Fitting a minibinder to an HxlR-family regulator

A tryptophan, the largest of side chains, sits near the end of a helix in our target, an HxlR-family DNA-binding transcriptional regulator from Actinomycetes. It shares the site with several leucines and a few charged residues.

The target sequence, possibly one domain of the protein, is: MTRQALERLAAKWRVLLIYSLLAGPRRPAELRRRVPGITQKMLTETLRGMEADGLVERRVLKQAAPQHVEYELTALGLTLEEPLAAICKWASVNH

The starting binder has 63 residues: SPRVSPEAQIRALARLLGPDVAAQLSEEDLRAVLRGEASPAQKERVERGVERGFRRAERRRAQ

Every structure and binding outcome here is a computed prediction, with nothing measured. Mutations are always in the binder, and each mutant is built from and compared with the template, the best design so far.

We begin with R3K, L17M and G18A. R3 has no lasting contact, L17 grazes the target around V15 and L84, and G18 brushes target R14. The modelled interface deteriorates sharply. The binder cannot be placed reliably, perhaps because its loop needs glycine's flexibility, though the mutations cannot be separated.

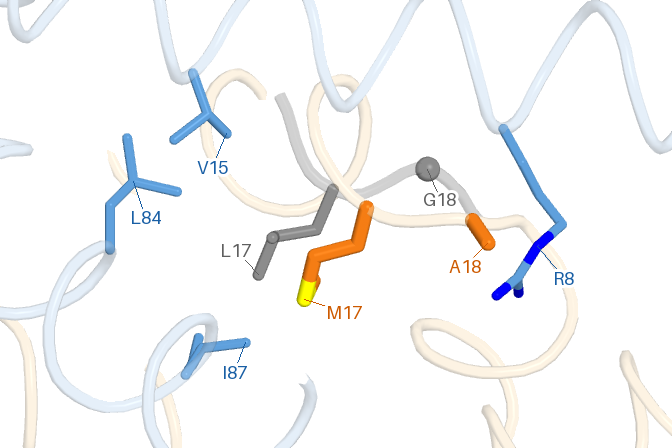
L17M and G18A near target V15, L84 and I87, with old side chains gray, new ones orange and target residues blue. Dashes in these pictures mark polar contacts in a single prediction; the discussion ignores those that don't recur across predictions.

Next come R15Q, V46D and E47R. R15 and E47 form salt bridges with target D53 and K89, while V46 rests against target I87. This mutant is predicted to bind worse. The binder shifts, Q15 touches D53 without a bridge, and D46 and R47 find no steady partners. Lost charge pairing and lost hydrophobic contact may both contribute.

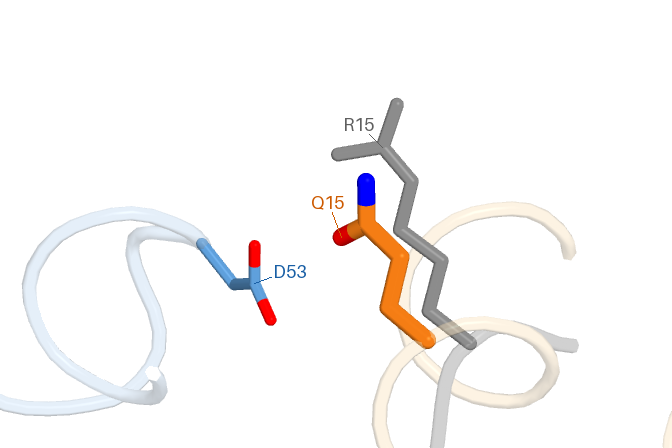
R15Q beside target D53.

L13T changes a leucine lying against target L80 and L84. It is expected to reduce affinity. No dependable arrangement emerges, which suggests that small, polar threonine serves this greasy patch poorly.

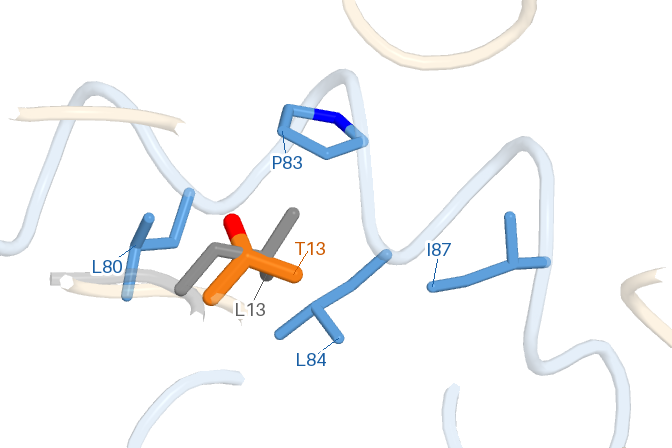
L13T among target L80, P83, L84 and I87.

Now take V4I, R15F and L34I. V4 touches target L76 and T79, R15 pairs with target D53, and L34 meets target P83. Predicted binding is about the same, so the template stays. The isoleucines keep the old contacts, while F15 spreads over target R14, G49, M50, D53 and L55, possibly offsetting the lost salt bridge.

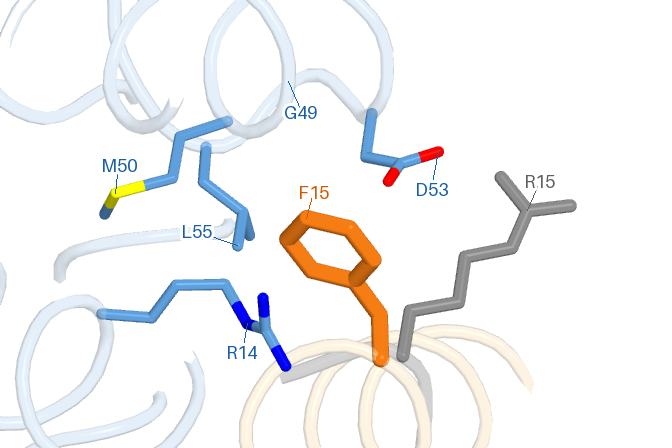
R15F with target R14, M50, D53 and L55.

L13V, L17N and A62G alter the leucine on target L80 and L84, its lightly engaged neighbour, and an alanine whose backbone hydrogen-bonds to target Q4. They are predicted to destabilize the complex severely. The binder's position becomes uncertain, plausibly because its first helix loses hydrophobic surface.

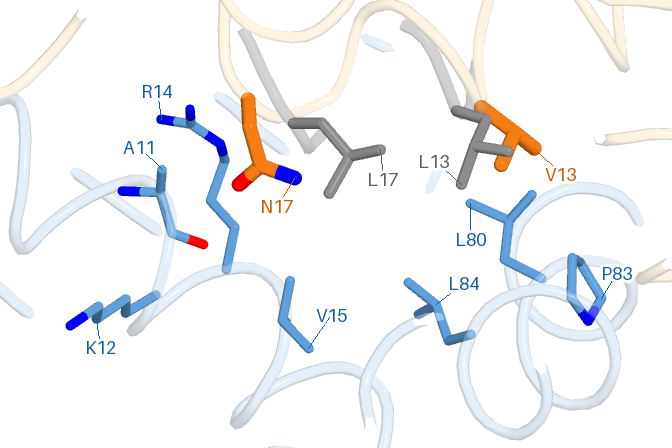
L17N and L13V, overlaid on the template's pose, near target V15, L80 and L84.

V33I adds a methyl group to a valine touching target P83 and I87. The modelled interface improves, and this becomes the template. I33 also reaches the target's tryptophan, W90. The binder shifts, and its L16 forms a backbone hydrogen bond with target A11 in place of one with R14. The gain may come from this reseating as much as from the added contact.

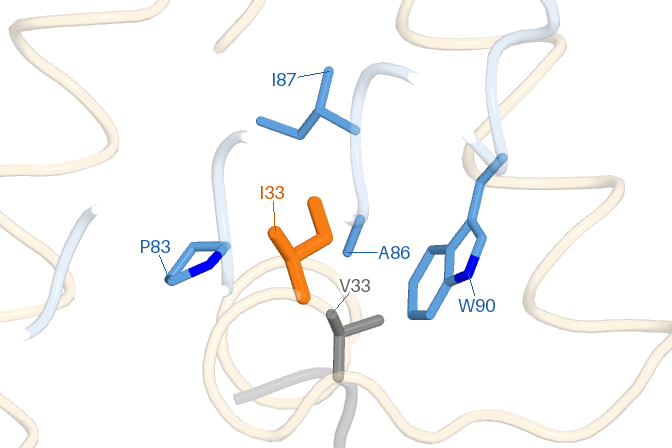
V33I near target P83, I87 and W90, with the old binder overlaid on the new pose.

R15N and E47A arrive with the reversal I33V. R15 bridges to target D53 but lies near the positive target R14; E47 touches target A91 and hydrogen-bonds to S92; I33 spans target P83, I87 and W90. The combination is expected to enhance affinity, and all three mutations carry forward. V33 keeps those partners, A47 meets W90, and N15 only skims the target. Relief of repulsion and added cover for the tryptophan are both plausible reasons.

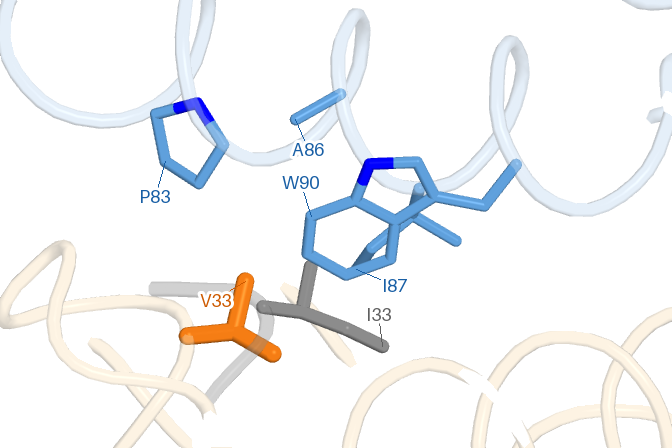
I33V beside target P83, I87 and W90.

Consider V4F, L16D and E58W. V4 lies on target A75, L76 and T79, L16 on target R14, I18 and L80, and E58 pairs with target R8. The mutant is predicted to bind far worse, with no clear binding geometry. Burying aspartate among hydrophobic groups is a likely cost, though either new ring could also interfere.

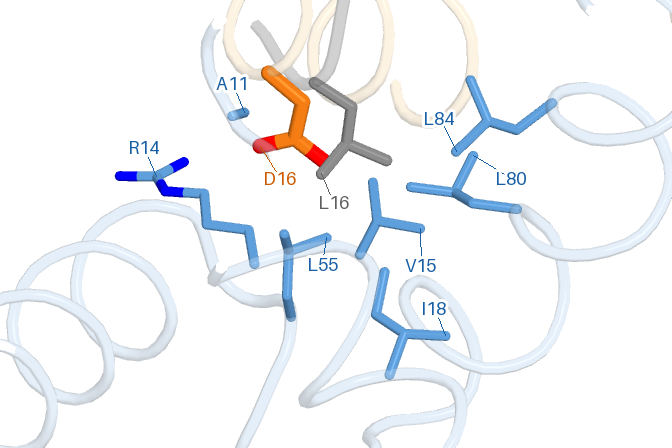
L16D, overlaid on the template's pose, near target R14, I18 and L80.

A12M and L16M replace that same leucine and an alanine touching target L76 and L80. Expected affinity holds steady, and neither is kept. M12 trades L76 for target D53 and L55, while M16 contacts target A11, V15, I18, L80 and L84. Flexible methionine seems to fit without adding an advantage.

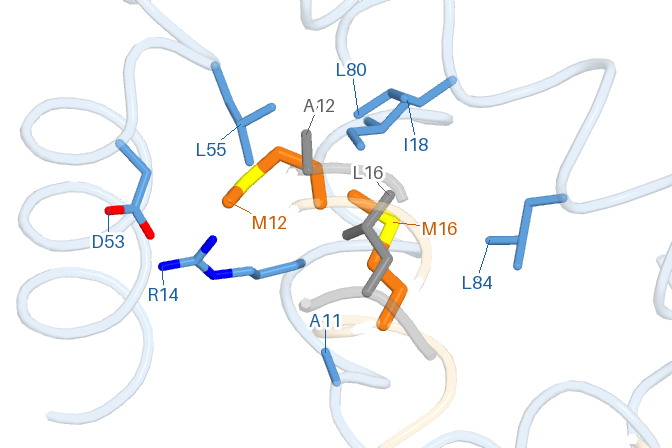
L16M and A12M near target A11, I18, D53, L55 and L80.

L16M returns with E51D, which shortens a glutamate paired with target R8. The modelled interface is comparable, and the template stands. M16 retains target I18 and L80, while D51 loses the bridge and touches target H95. That bridge appears dispensable in this setting.

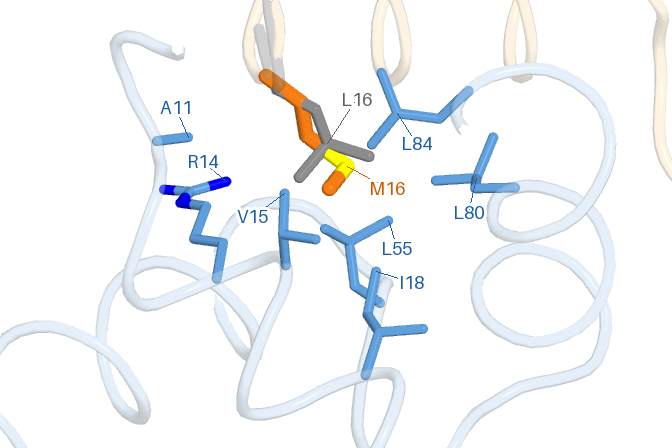
L16M among target A11, V15, I18 and L80.

Another mutant pairs L16M with Q24E, at a glutamine with no regular target partner. Predicted binding scarcely moves, leaving the template in place. E24 is equally unengaged, and M16 fills its usual hollow, supporting methionine as an even exchange for leucine.

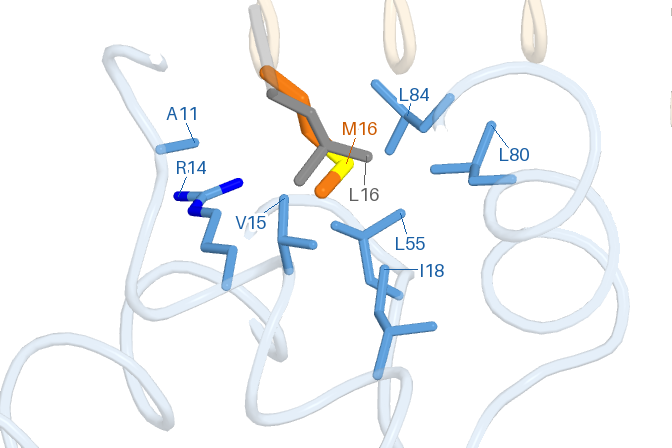
L16M with target R14, V15, I18 and L84.

Now we have Q9L, L34M and E44D. Q9 touches target L76 and hydrogen-bonds to T79, L34 meets target P83, and E44 grazes target N94. The set is predicted to diminish binding greatly. No trustworthy placement results; leucine's inability to make glutamine's side-chain hydrogen bond is one candidate cause.

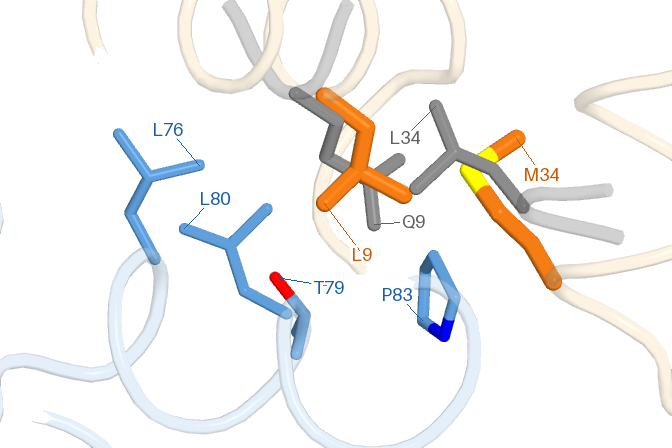
Q9L and L34M near target L76, T79 and P83.

L16W puts tryptophan where leucine touches target R14, I18 and L80. The modelled interface deteriorates badly. W16 reaches target L84 and C88 but leaves I18 and L80, while binder L17 loses L84 and binder E51 loses its salt bridge. The rigid ring is probably too bulky for a space that accepts methionine.

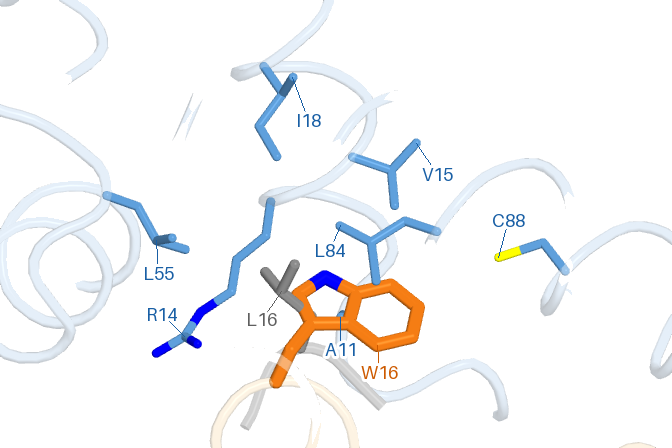
L16W among target V15, I18, L84 and C88.

A12M and E51D now come together, changing the alanine on target L76 and L80 and the glutamate paired with target R8. They are expected to reduce affinity steeply, and the binder's placement is unresolved. Each was tolerated alongside L16M, and the contacts do not explain the difference.

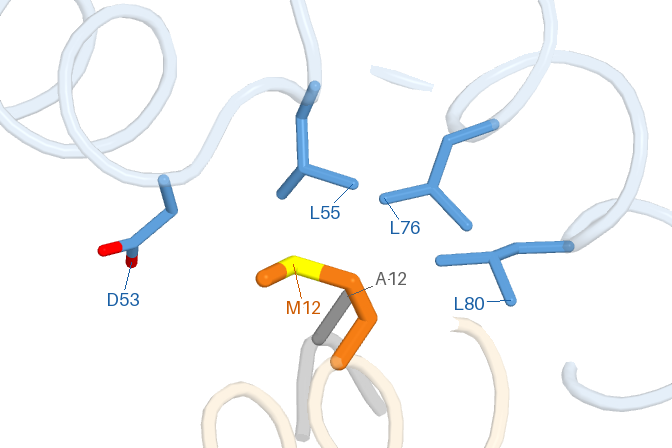
A12M near target D53, L55, L76 and L80.

A8G and Q9N shorten two residues touching target L76, with Q9 also bonded to target T79. This pair is predicted to destabilize the complex strongly. The model settles on no reliable arrangement. Glycine may loosen the helix, and asparagine may fall short of T79.

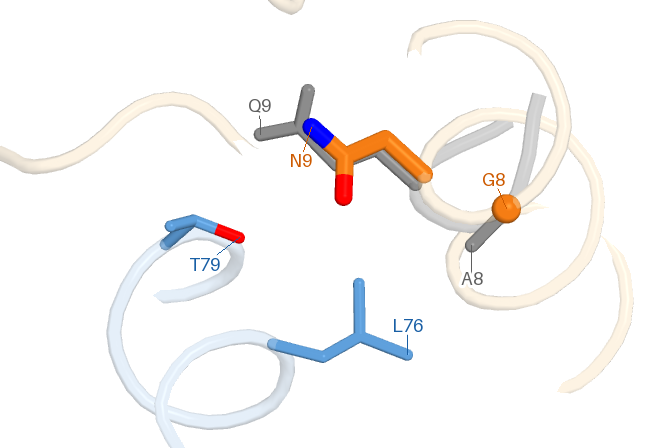
Q9N and A8G beside target L76 and T79.

Take P2R, V4I and V33I. P2 has no steady partner, V4 covers target A75, L76 and T79, and V33 meets target P83, I87 and W90. The mutant is predicted to bind much worse. R2 stays free and I4 keeps its contacts, but I33 loses I87, and binder L16 and L17 lose target L80 and L84, respectively. Since V33I helped earlier, its effect may depend on its surroundings, or the other mutations may be responsible.

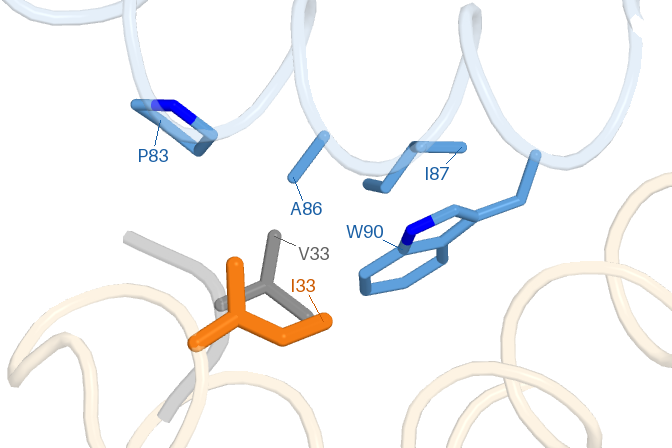
V33I with target P83, I87 and W90.

L13Y changes a leucine now resting on target L84 and I87. It is predicted to diminish binding drastically. The complex has no well-defined geometry, suggesting that a broad ring with a polar tip fits poorly here.

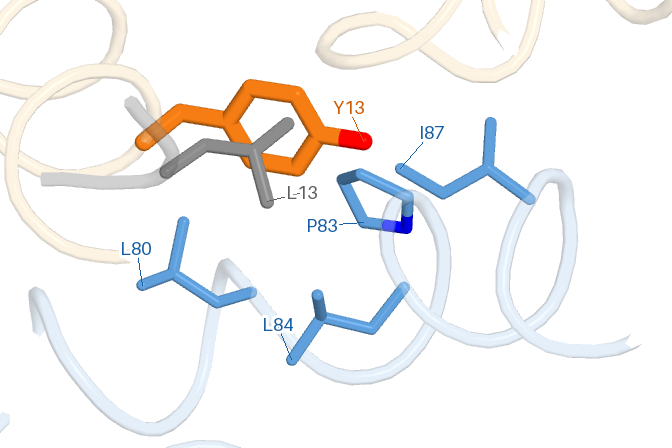
L13Y near target L80, P83, L84 and I87.

L13M changes the same leucine, together with A38Y at a loop alanine that just brushes target W90. The pair is predicted to boost binding and gives the new template. M13 lies across target L80, P83 and L84, and Y38 settles against W90. An adaptable hydrophobic chain and an aromatic contact could each help, but neither is tested alone.

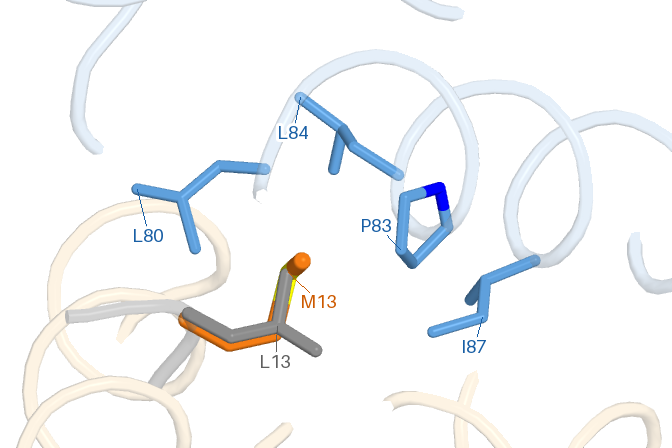
L13M among target L80, P83, L84 and I87.

Q9M and M13V replace the glutamine bonded to target T79 and the methionine on target L80, P83 and L84. The modelled interface deteriorates greatly, and no placement is convincing. Losing the hydrogen bond and shortening the hydrophobic side chain may both matter.

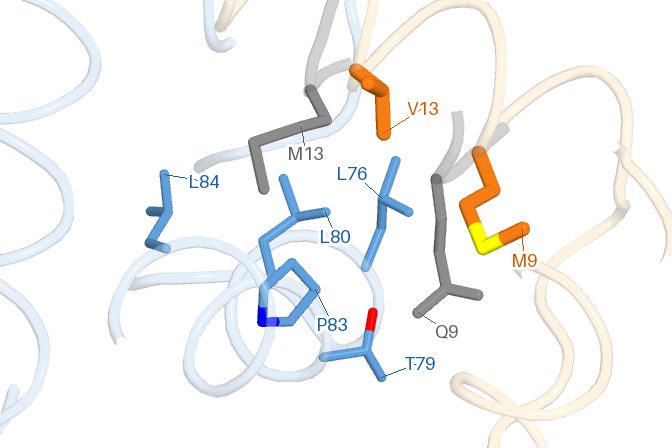
M13V and Q9M near target T79, L80, P83 and L84.

The best design overall carries L13M, R15N, A38Y and E47A, and is predicted to bind far better than the start, with a confidently modelled interface: SPRVSPEAQIRAMANLLGPDVAAQLSEEDLRAVLRGEYSPAQKERVARGVERGFRRAERRRAQ

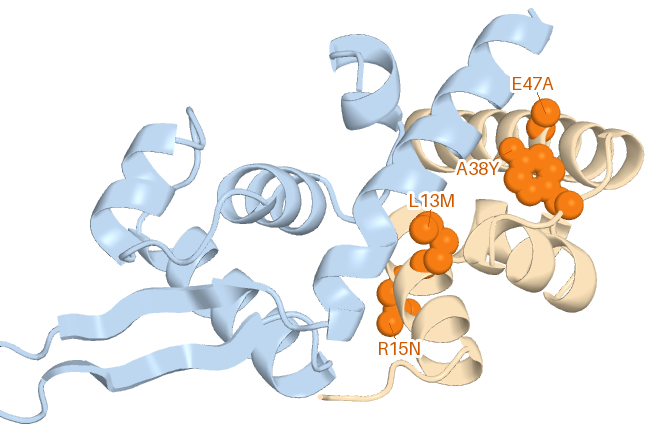
The final complex, with the target pale blue, the binder pale orange and side chains that differ from the start as orange spheres.

So what does this target want? The predictions favor hydrophobic, nonaromatic side chains against target I18, L80, P83 and L84: leucine or methionine at binder positions 13 and 16, supported by L17. They favor surrounding target W90 with binder V33, Y38, K43, V46 and A47, with the valines also covering target I87. At the edges, the favored design keeps Q9 hydrogen-bonded to target T79, pairs E51 and E58 with target R8, and has a neutral residue at 15, near target R14.

The predictions argue against threonine or tyrosine at binder position 13 and tryptophan at 16. Less directly, because other mutations came along, they disfavor valine at 13, aspartate at 16 or 46, and replacing Q9. They also caution against assuming that a mutation tolerated in one combination will be tolerated in another.